Designing a helical minibinder against tetratricopeptide repeat protein 32

The site on tetratricopeptide repeat protein 32 from Neognathae birds is a largely helical surface where aromatic rings and leucines lie among arginines. A binder has to cover the oily groups while leaving the charged ones a partner or access to water.

Target sequence: MQREAAAGGTTELLAAAHAQFAARQFAEAEELYSRFIAGSAGTDRDLATALNNRGQIKYLRVDFDAAMEDYTAAIQSQPAFEVPYYNRGLVLYRYGVWRLSLMGLQLGTG

Starting design, a minibinder of 90 residues: PEELAKKVEALEAAVADVIQNADSGDPDEVDERAEELLEQALELNDEIMAAQNAADDPEEEAELQELLEEIIGIKFMIKEFMKQRKEARQ

This is the structural model for those sequences.
């Protein structure tokens, strides 16, 4: 019975993080996801979701290295969860494209 | 999404212009312009996300997500441009 109470508390923290994420309150969502991840009390699926969503927040602020770390950890937590595989691939692809675009603009002025 | 797309296109053009003309102007004015464009990108990012919250059509949501990806690219290019300029001045 006490194990269910602990899981209930973990569920509440994750639900609050999801609510802030859906409301695009990203600083608050990131803090809540980080507390959830540090606690490590949820299921592998819950942990993978929290890591993936925190990675997306880091991506939005252009912190690509930190986003990649979270996506990789999400994959390790739940290998069957397909979303972080896609997100990780997208970051690698977009980084390359945007670097080339910047270089092209700089060389175009020459 | 059409109005937001026009704003993204205009911001993209402004960013390209400042990057392409960086060596021909006052360095302080270039840096100030880049900071102004980054602020505009952050504001437009918020506008797009607000529109995503209001959207109830999957096609509109997909279009808004594409615009958000363009804004992320714009923010990357401005930030990297400013970082390069700061390092070059040391």
């Amino acid at each position: 019975m006490q194990r269910e109470a602990a899981a209930g508390g973990t569920t509440e923290l994750l639900a609050a993080a999801h609510a802030q994420f859906a409301a695009r309150q990203f600083a608050e969502a990131e803090e809540l996801y980080s507390r959830f991840i540090a606690g490590s009390a949820g299921t592998d699926r819950d942990l993978a979701t929290a890591l993936n969503n925190r990675g997306q927040i880091k991506y939005l602020r252009v912190d690509f290295d930190a986003a990649m770390e979270d996506y990789t950890a999400a994959i390790q937590s739940q290998p069957a969860f397909e979303v972080p595989y896609y997100n990780r691939g997208l970051v690698l692809y977009r980084y390359g494209v945007w670097r080339l675009s910047l270089m092209g603009l700089q060389l175009g002025t020459g | 999404p059409e109005e937001l797309a026009k704003k993204v296109e205009a911001l993209e053009a402004a960013v390209a212009d400042v990057i392409q003309n960086a060596d021909s102007g006052d360095p302080d004015e270039v840096d100030e312009r880049a900071e102004e464009l980054l602020e505009q990108a952050l504001e437009l990012n918020d506008e797009i996300m607000a529109a995503q919250n209001a959207a109830d059509d999957p096609e509109e949501e997909a279009e808004l997500q594409e615009l958000l990806e363009e804004i992320i690219g714009i923010k990357f290019m401005i930030k990297e441009f400013m970082k390069q300029r700061k390092e070059a001045r040391q």

Nothing here is measured in the lab; both the structures and the effect of each mutation are computed. Each step is compared with the template, the best design up to that point. Mutated residues always belong to the binder, and the residues they touch belong to the target. At the outset, binder helix 1 meets target L102 and L105, helix 2 meets target R24 and F26, and helix 3 runs from target Y59 across W98 to Q106.

Step 1 is Q52→R/E80→N/Q84→M. Q52 lies against target R24, E80 rests on L102, and Q84 hydrogen-bonds to Q106. Predicted binding is sharply reduced, and no reliable complex emerges. An arginine facing target R24 may be repelled, and methionine cannot replace the glutamine's hydrogen bond.

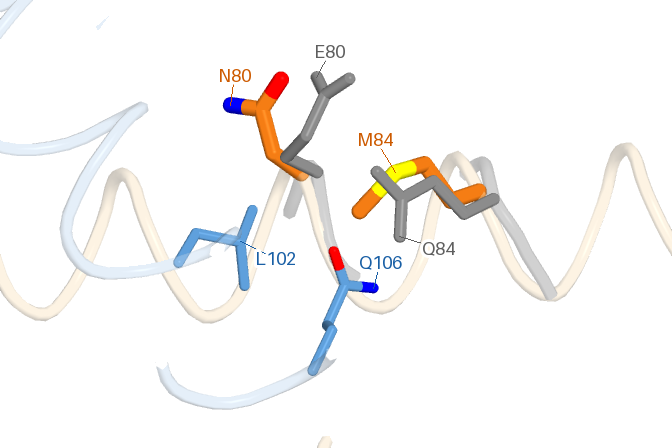
Q84→M and E80→N near target L102 and Q106, with old side chains in gray, new ones in orange and target residues in blue. Here and below, any dashes link polar atoms that lie close in one sampled model; the text counts only contacts that most of the models share.

Step 2, I72→L/G73→E/M77→L, alters helix 3. I72 touches target Y59, L60, F64 and W98, G73 only grazes W98, and M77 meets S101 and L102. This is a better predicted binder and becomes the template. L72 keeps its predecessor's partners except F64, L77 keeps both, and E73 now lies against W98. Binder E61 gains a salt bridge to target R24 and binder E80 reaches target R99, while binder E69 loses target Y59. Replacing glycine may steady the helix and cover more of the tryptophan, though the three effects cannot be separated.

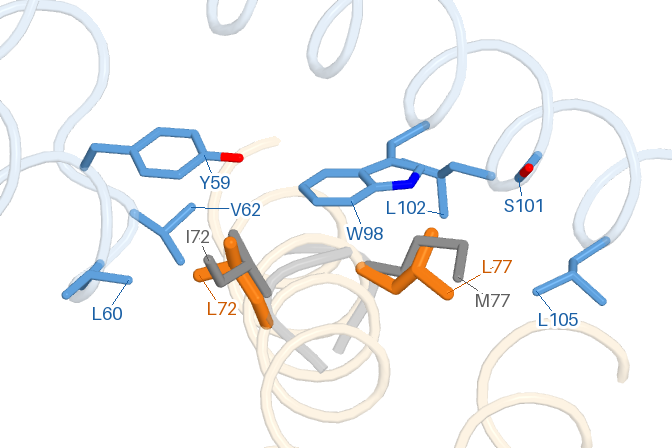
I72→L and M77→L with target Y59, L60, W98, S101 and L102.

Step 3 makes A16→N/Q52→M/E69→L. A16 sits against target L105, Q52 hydrogen-bonds to R24, and E69 brushes R94. The calculation strongly disfavors the variant and cannot place it with confidence. Possibly asparagine is too polar beside the target leucine, while the other mutations remove polar partners for two arginines.

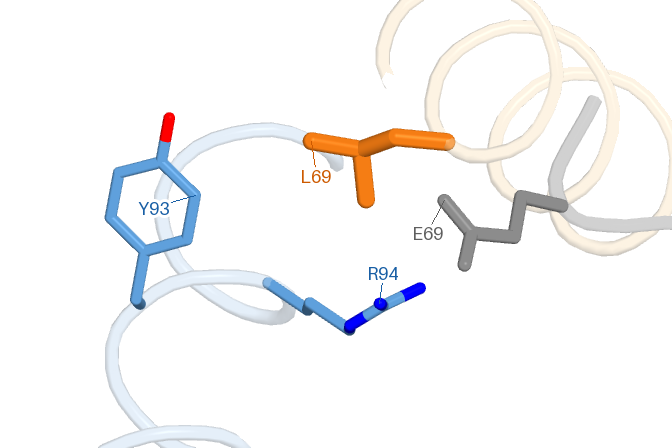
E69→L beside target Y93 and R94.

In step 4, E32→A/L72→I/K75→R, E32 has no lasting partner, L72 touches target Y59, L60 and W98, and K75 lies on V62 while hydrogen-bonding to the L60 backbone. Predicted affinity is much lower. R75 keeps the lysine's contacts and I72 trades W98 for F64, but the binder shifts. Its E69 regains target Y59, while its A16 and I19 lose contacts around target L102 and L105. That loosening of helix 1 may explain the drop, but which mutation causes it is unclear.

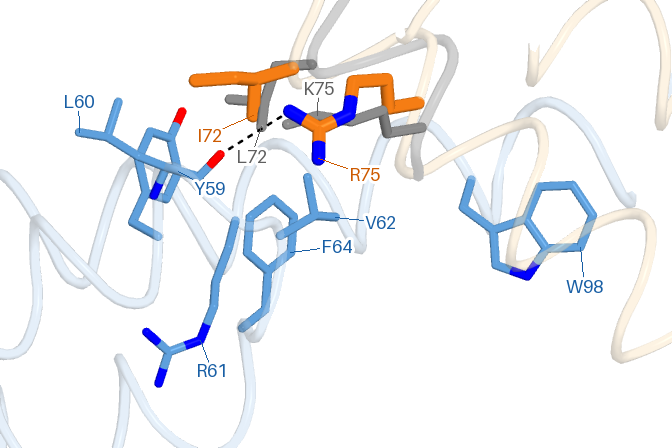
L72→I and K75→R among target Y59, L60, V62, F64 and W98.

Step 5 tries Q20→M/L72→F/F76→W. Q20 touches target L105, L72 lies by Y59, L60 and W98, and F76 nestles among V62, F64, Y95, W98 and R99. The set is predicted to destabilize the complex severely, leaving no trustworthy arrangement. Enlarging two side chains one helical turn apart probably overfills the space.

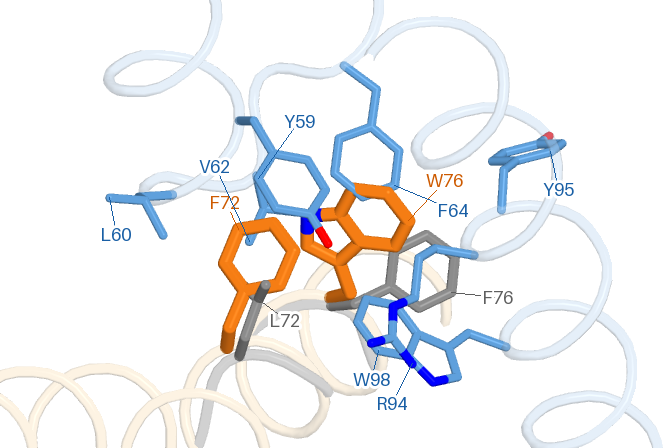
F76→W and L72→F, overlaid on the template's pose, near target Y59, F64, Y95 and W98.

Step 6 is Q20→Y/N53→D/K79→Y. Q20 rests on target L105, N53 hydrogen-bonds to R24, and K79 hydrogen-bonds to the R61 backbone. The result is a far poorer predicted binder whose position is uncertain. Aspartate ought to suit an arginine, so the two bulky tyrosines and the loss of the lysine's bond are the likelier causes.

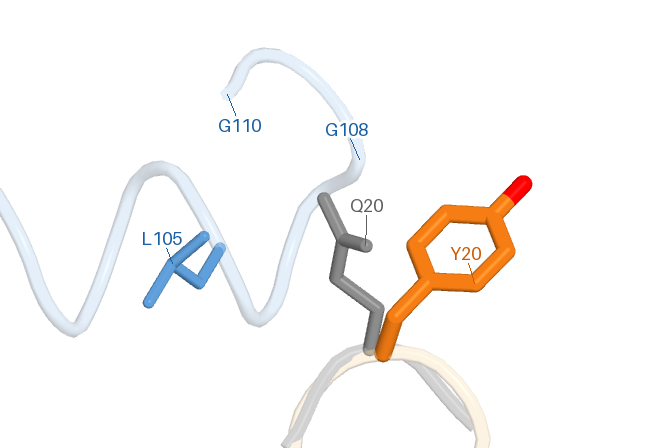
Q20→Y, overlaid on the template's pose, beside target L105, G108 and G110.

Step 7, Q20→I/K75→A/F76→M, replaces the contact with target L105, the bond to the L60 backbone and the ring beside Y95 and W98. Predicted binding is greatly reduced, with no dependable docking. Alanine cannot reach the backbone, and flexible methionine may fill the aromatic pocket less well than a flat ring.

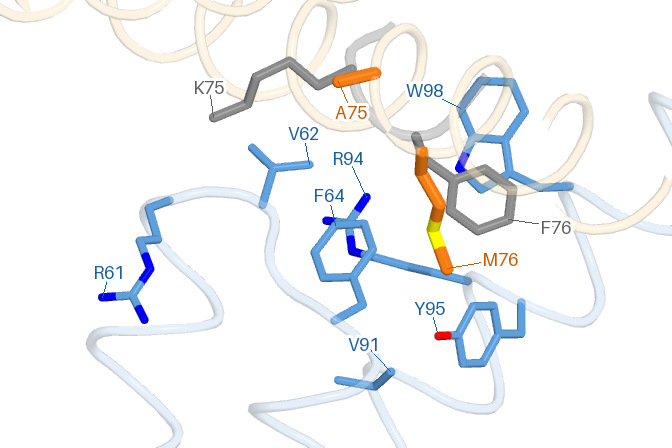
F76→M and K75→A with target V62, F64, Y95 and W98.

Step 8 brings P1→S/N45→Q/M49→F. Neither P1 nor N45 touches the target consistently, and M49 lies against target R24 and F26. Predicted binding is improved, and this design is the new template. F49 keeps both partners, Q45 grazes target L60, and S1 stays clear. Binder N53 now rests against target R24, E69 recovers its hydrogen bond to target Y59, and L72 adds target V62, although I19 loses target Q106. A ring suits both an arginine and another phenylalanine, making F49 a plausible but unproven source of the gain.

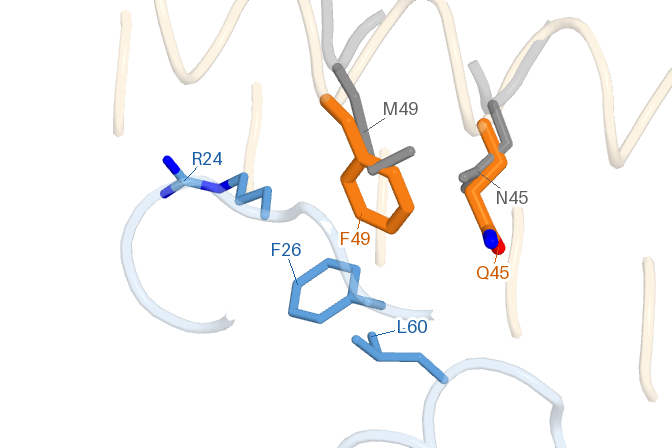
M49→F and N45→Q near target R24, F26 and L60.

Step 9 is E69→D/L72→I/L77→V. E69 hydrogen-bonds to target Y59 and forms a salt bridge with R94, L72 touches Y59, L60, V62 and W98, and L77 meets S101 and L102. Predicted binding is essentially unchanged, so the template stays. D69 keeps the salt bridge but loses Y59, I72 loses V62, and V77 only skims W98 and L102. Preserving charge and aliphatic character seems sufficient here.

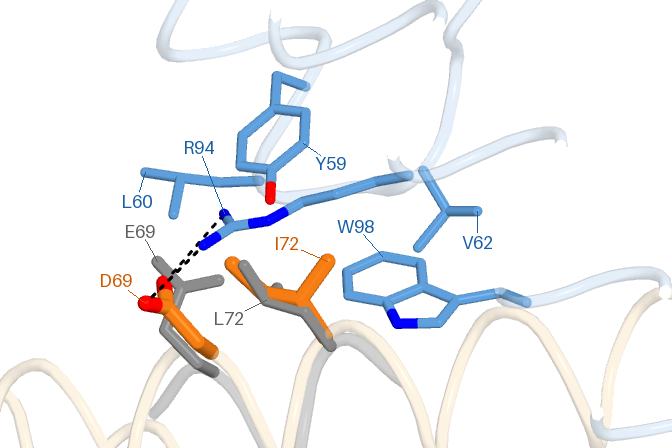
L72→I and E69→D with target Y59, L60, V62, R94 and W98.

Step 10 combines L72→F/K79→A/Q84→I. L72 sits between target Y59 and W98, while K79 and Q84 hydrogen-bond to the R61 backbone and Q106, respectively. Predicted affinity is far lower, and the binder finds no well-defined position. Neither replacement at 79 or 84 can make those bonds, and a ring at 72 may again crowd its neighbors.

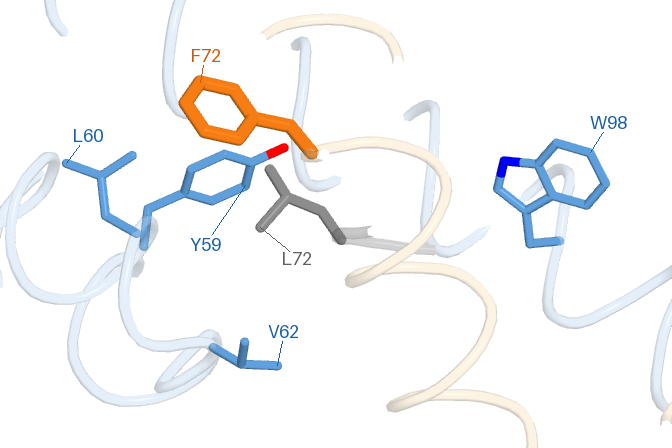
L72→F among target Y59, L60, V62 and W98.

Step 11, I19→E/F49→N/L72→T, changes one residue on each helix. I19 touches target L102 and L105, F49 covers R24 and F26, and L72 spans Y59, L60, V62 and W98. The variant is heavily disfavored by the calculation. E19 makes no persistent contact, N49 retains only R24, and T72 only Y59. Binder A16 and Q20 also leave target L105. Polar replacements apparently uncover nonpolar surface at all three patches.

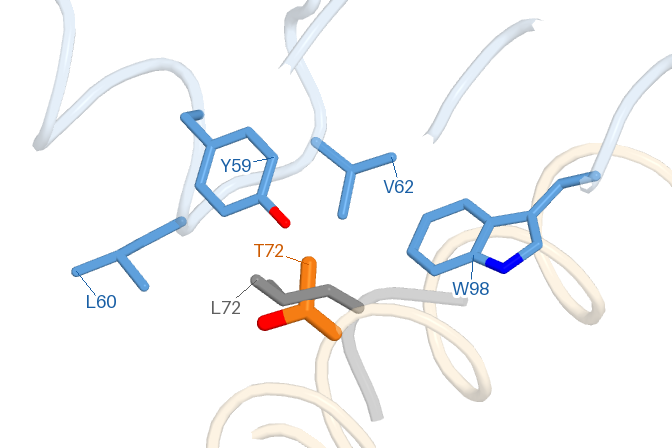
L72→T with target Y59, L60, V62 and W98.

In step 12, L72→I/E73→I/F76→A, all three original residues touch target W98. E73 also hydrogen-bonds to S101, and F76 fills the pocket by F64 and Y95. Predicted binding is drastically reduced, and no credible complex forms. Since isoleucine at 72 is tolerated in step 9, the emptied pocket or the change at 73 is more likely responsible.

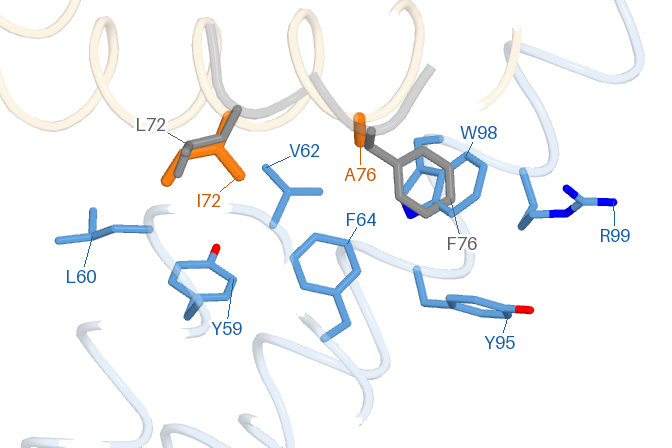
F76→A and L72→I near target V62, F64, Y95 and W98.

Step 13 is F49→Q/K75→Y/F76→A. F49 lies on target R24 and F26, K75 bonds to the L60 backbone, and F76 sits against Y95 and W98. This is a much poorer predicted binder, with its placement unresolved. Removing both rings probably sacrifices much buried surface, and tyrosine is unlikely to mimic the lysine.

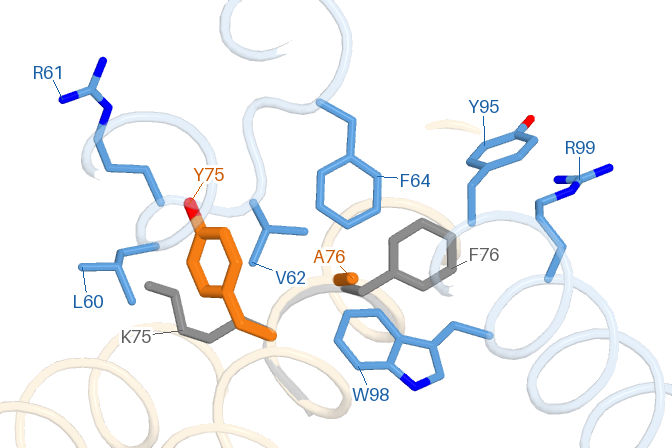
F76→A and K75→Y, overlaid on the template's pose, with target L60, V62, Y95 and W98.

Step 14 tries A10→S/Q20→R/Q52→L. A10 has no regular partner, Q20 touches target L105, and Q52 both lies against R24 and hydrogen-bonds to it. Predicted affinity is about the same, and the mutations are not kept. S10 stays off the target, R20 still meets L105, and L52 touches R24 without the bond. The carbon portions of these side chains may matter more than their polar tips.

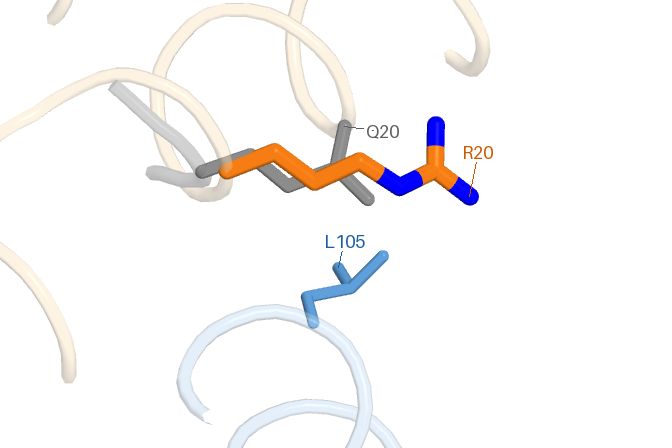
Q20→R beside target L105.

Step 15 makes L72→K/K79→Y/Q84→K. L72 occupies the patch around target L60 and W98, K79 bonds to the R61 backbone, and Q84 to Q106. The mutations are predicted to destabilize the complex greatly, and no convincing structure results. Burying a lysine near target R94 is probably costly, and both hydrogen bonds are put at risk.

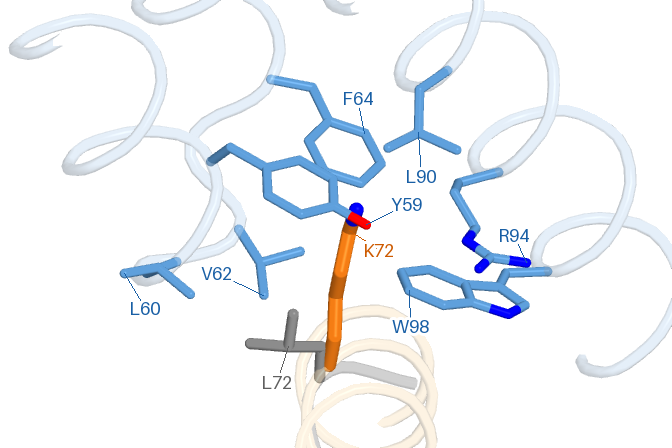
L72→K, overlaid on the template's pose, near target Y59, L60, R94 and W98.

Step 16 is Q20→I/Q52→D/L72→W, at residues touching target L105, R24 and the Y59/W98 patch, respectively. The calculation disfavors it by a wide margin and leaves the docking in doubt. Positions 20 and 52 accept other residues in step 14, which points tentatively to the bulk of tryptophan at 72.

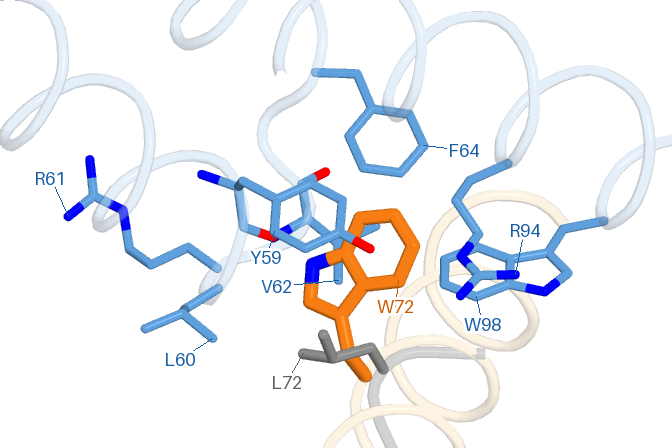
L72→W, overlaid on the template's pose, among target Y59, L60, V62 and W98.

Step 17, E69→P/F76→D/L77→Q, replaces the partner of target Y59 and R94, the ring beside Y95 and W98, and the leucine against S101 and L102. Predicted binding is very much reduced, without a reliable bound arrangement. Proline can disrupt helix 3, and the other two mutations bring charge and polarity to mostly hydrophobic surface.

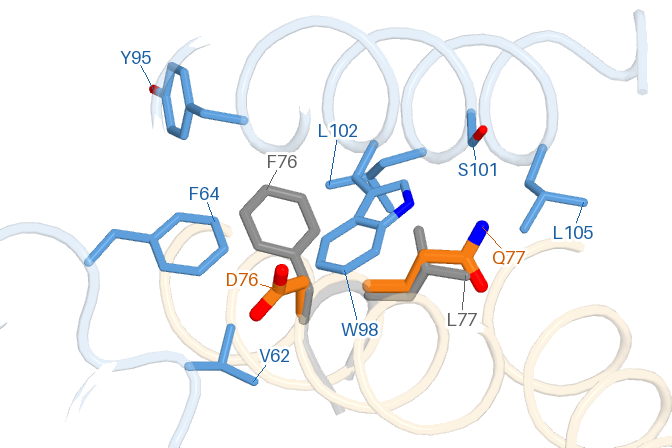
F76→D and L77→Q, overlaid on the template's pose, near target F64, Y95, W98 and L102.

Step 18 is F49→I/K75→Y/E80→W. F49 touches target R24 and F26, K75 bonds to the L60 backbone, and E80 lies on L102 while forming a salt bridge with R99. Predicted affinity is far lower, and the binder cannot be positioned with any certainty. Trading two charged side chains for large rings likely removes their polar links and adds crowding.

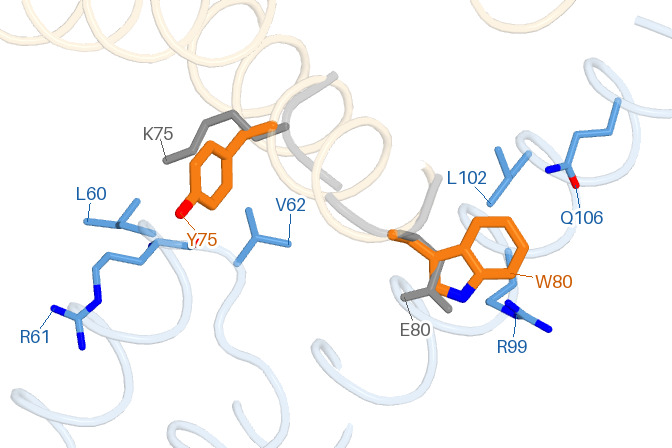
E80→W and K75→Y, overlaid on the template's pose, with target L60, V62, R99 and L102.

Step 19 makes A14→L/Q52→L/L72→I. A14 has no lasting contact, Q52 hydrogen-bonds to target R24, and L72 touches Y59, L60, V62 and W98. Predicted binding is effectively unchanged, and the template is retained. L14 stays clear, L52 still touches R24, and I72 keeps all but V62. Hydrogen bonds from binder N53 to the target A23 backbone and from binder E73 to target S101 also vanish, suggesting that neither is essential.

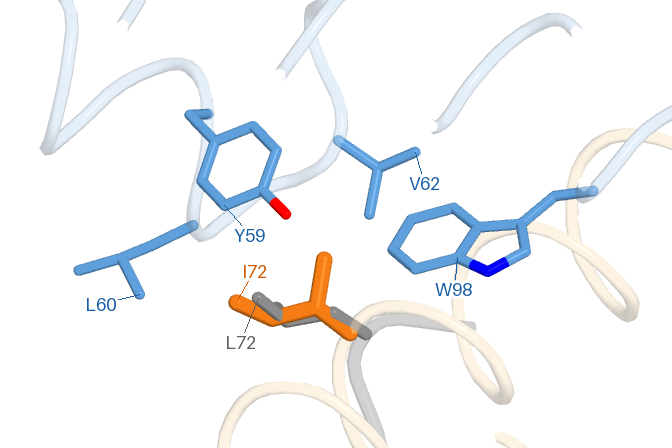
L72→I with target Y59, L60, V62 and W98.

The best design is the template from step 8, carrying P1→S/N45→Q/M49→F/I72→L/G73→E/M77→L. It is a far better predicted binder than the starting design, and its interface is modelled with confidence.

Final sequence: SEELAKKVEALEAAVADVIQNADSGDPDEVDERAEELLEQALELQDEIFAAQNAADDPEEEAELQELLEEILEIKFLIKEFMKQRKEARQ

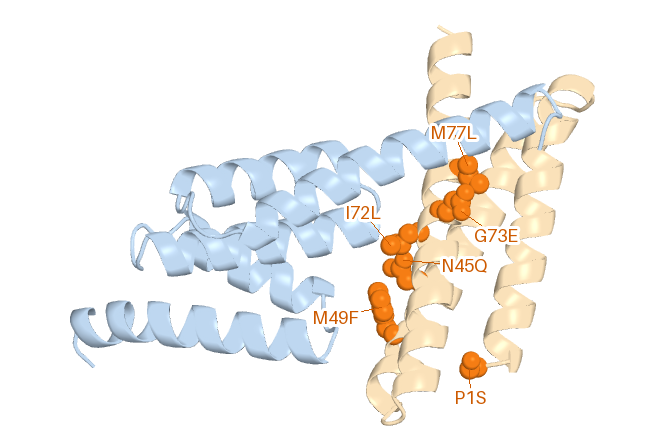
The final complex, with the target in pale blue, the binder in pale orange and side chains that differ from the start as orange spheres.

The predictions favor a closely fitted hydrophobic center on binder helix 3, although every step changes three residues and so individual preferences remain inferences. Phenylalanine at 76 fills the pocket formed by target V62, F64, Y95, W98 and R99, and every variant replacing it is strongly disfavored. Position 72 suits leucine, or isoleucine in some combinations, and 77 takes leucine or valine. On the flanks, the favored design has F49 against target R24 and F26, and A16 and I19 against the target's L102/L105 patch.

Around that center, the calculation favors acidic binder residues at 61, 69 and 80 facing target R24, R94 and R99, and E73 lying along target W98. It also favors keeping binder K75 and K79 for the target backbone at L60 and R61, and binder Q84 for target Q106. There is some freedom at 20, which accepts arginine, and at 52, which accepts leucine. The changes to avoid, by these predictions, are aromatic or polar residues at 72, polar residues at 19 and 49, proline within helix 3, and large rings in place of the charged residues at 75, 79 and 80.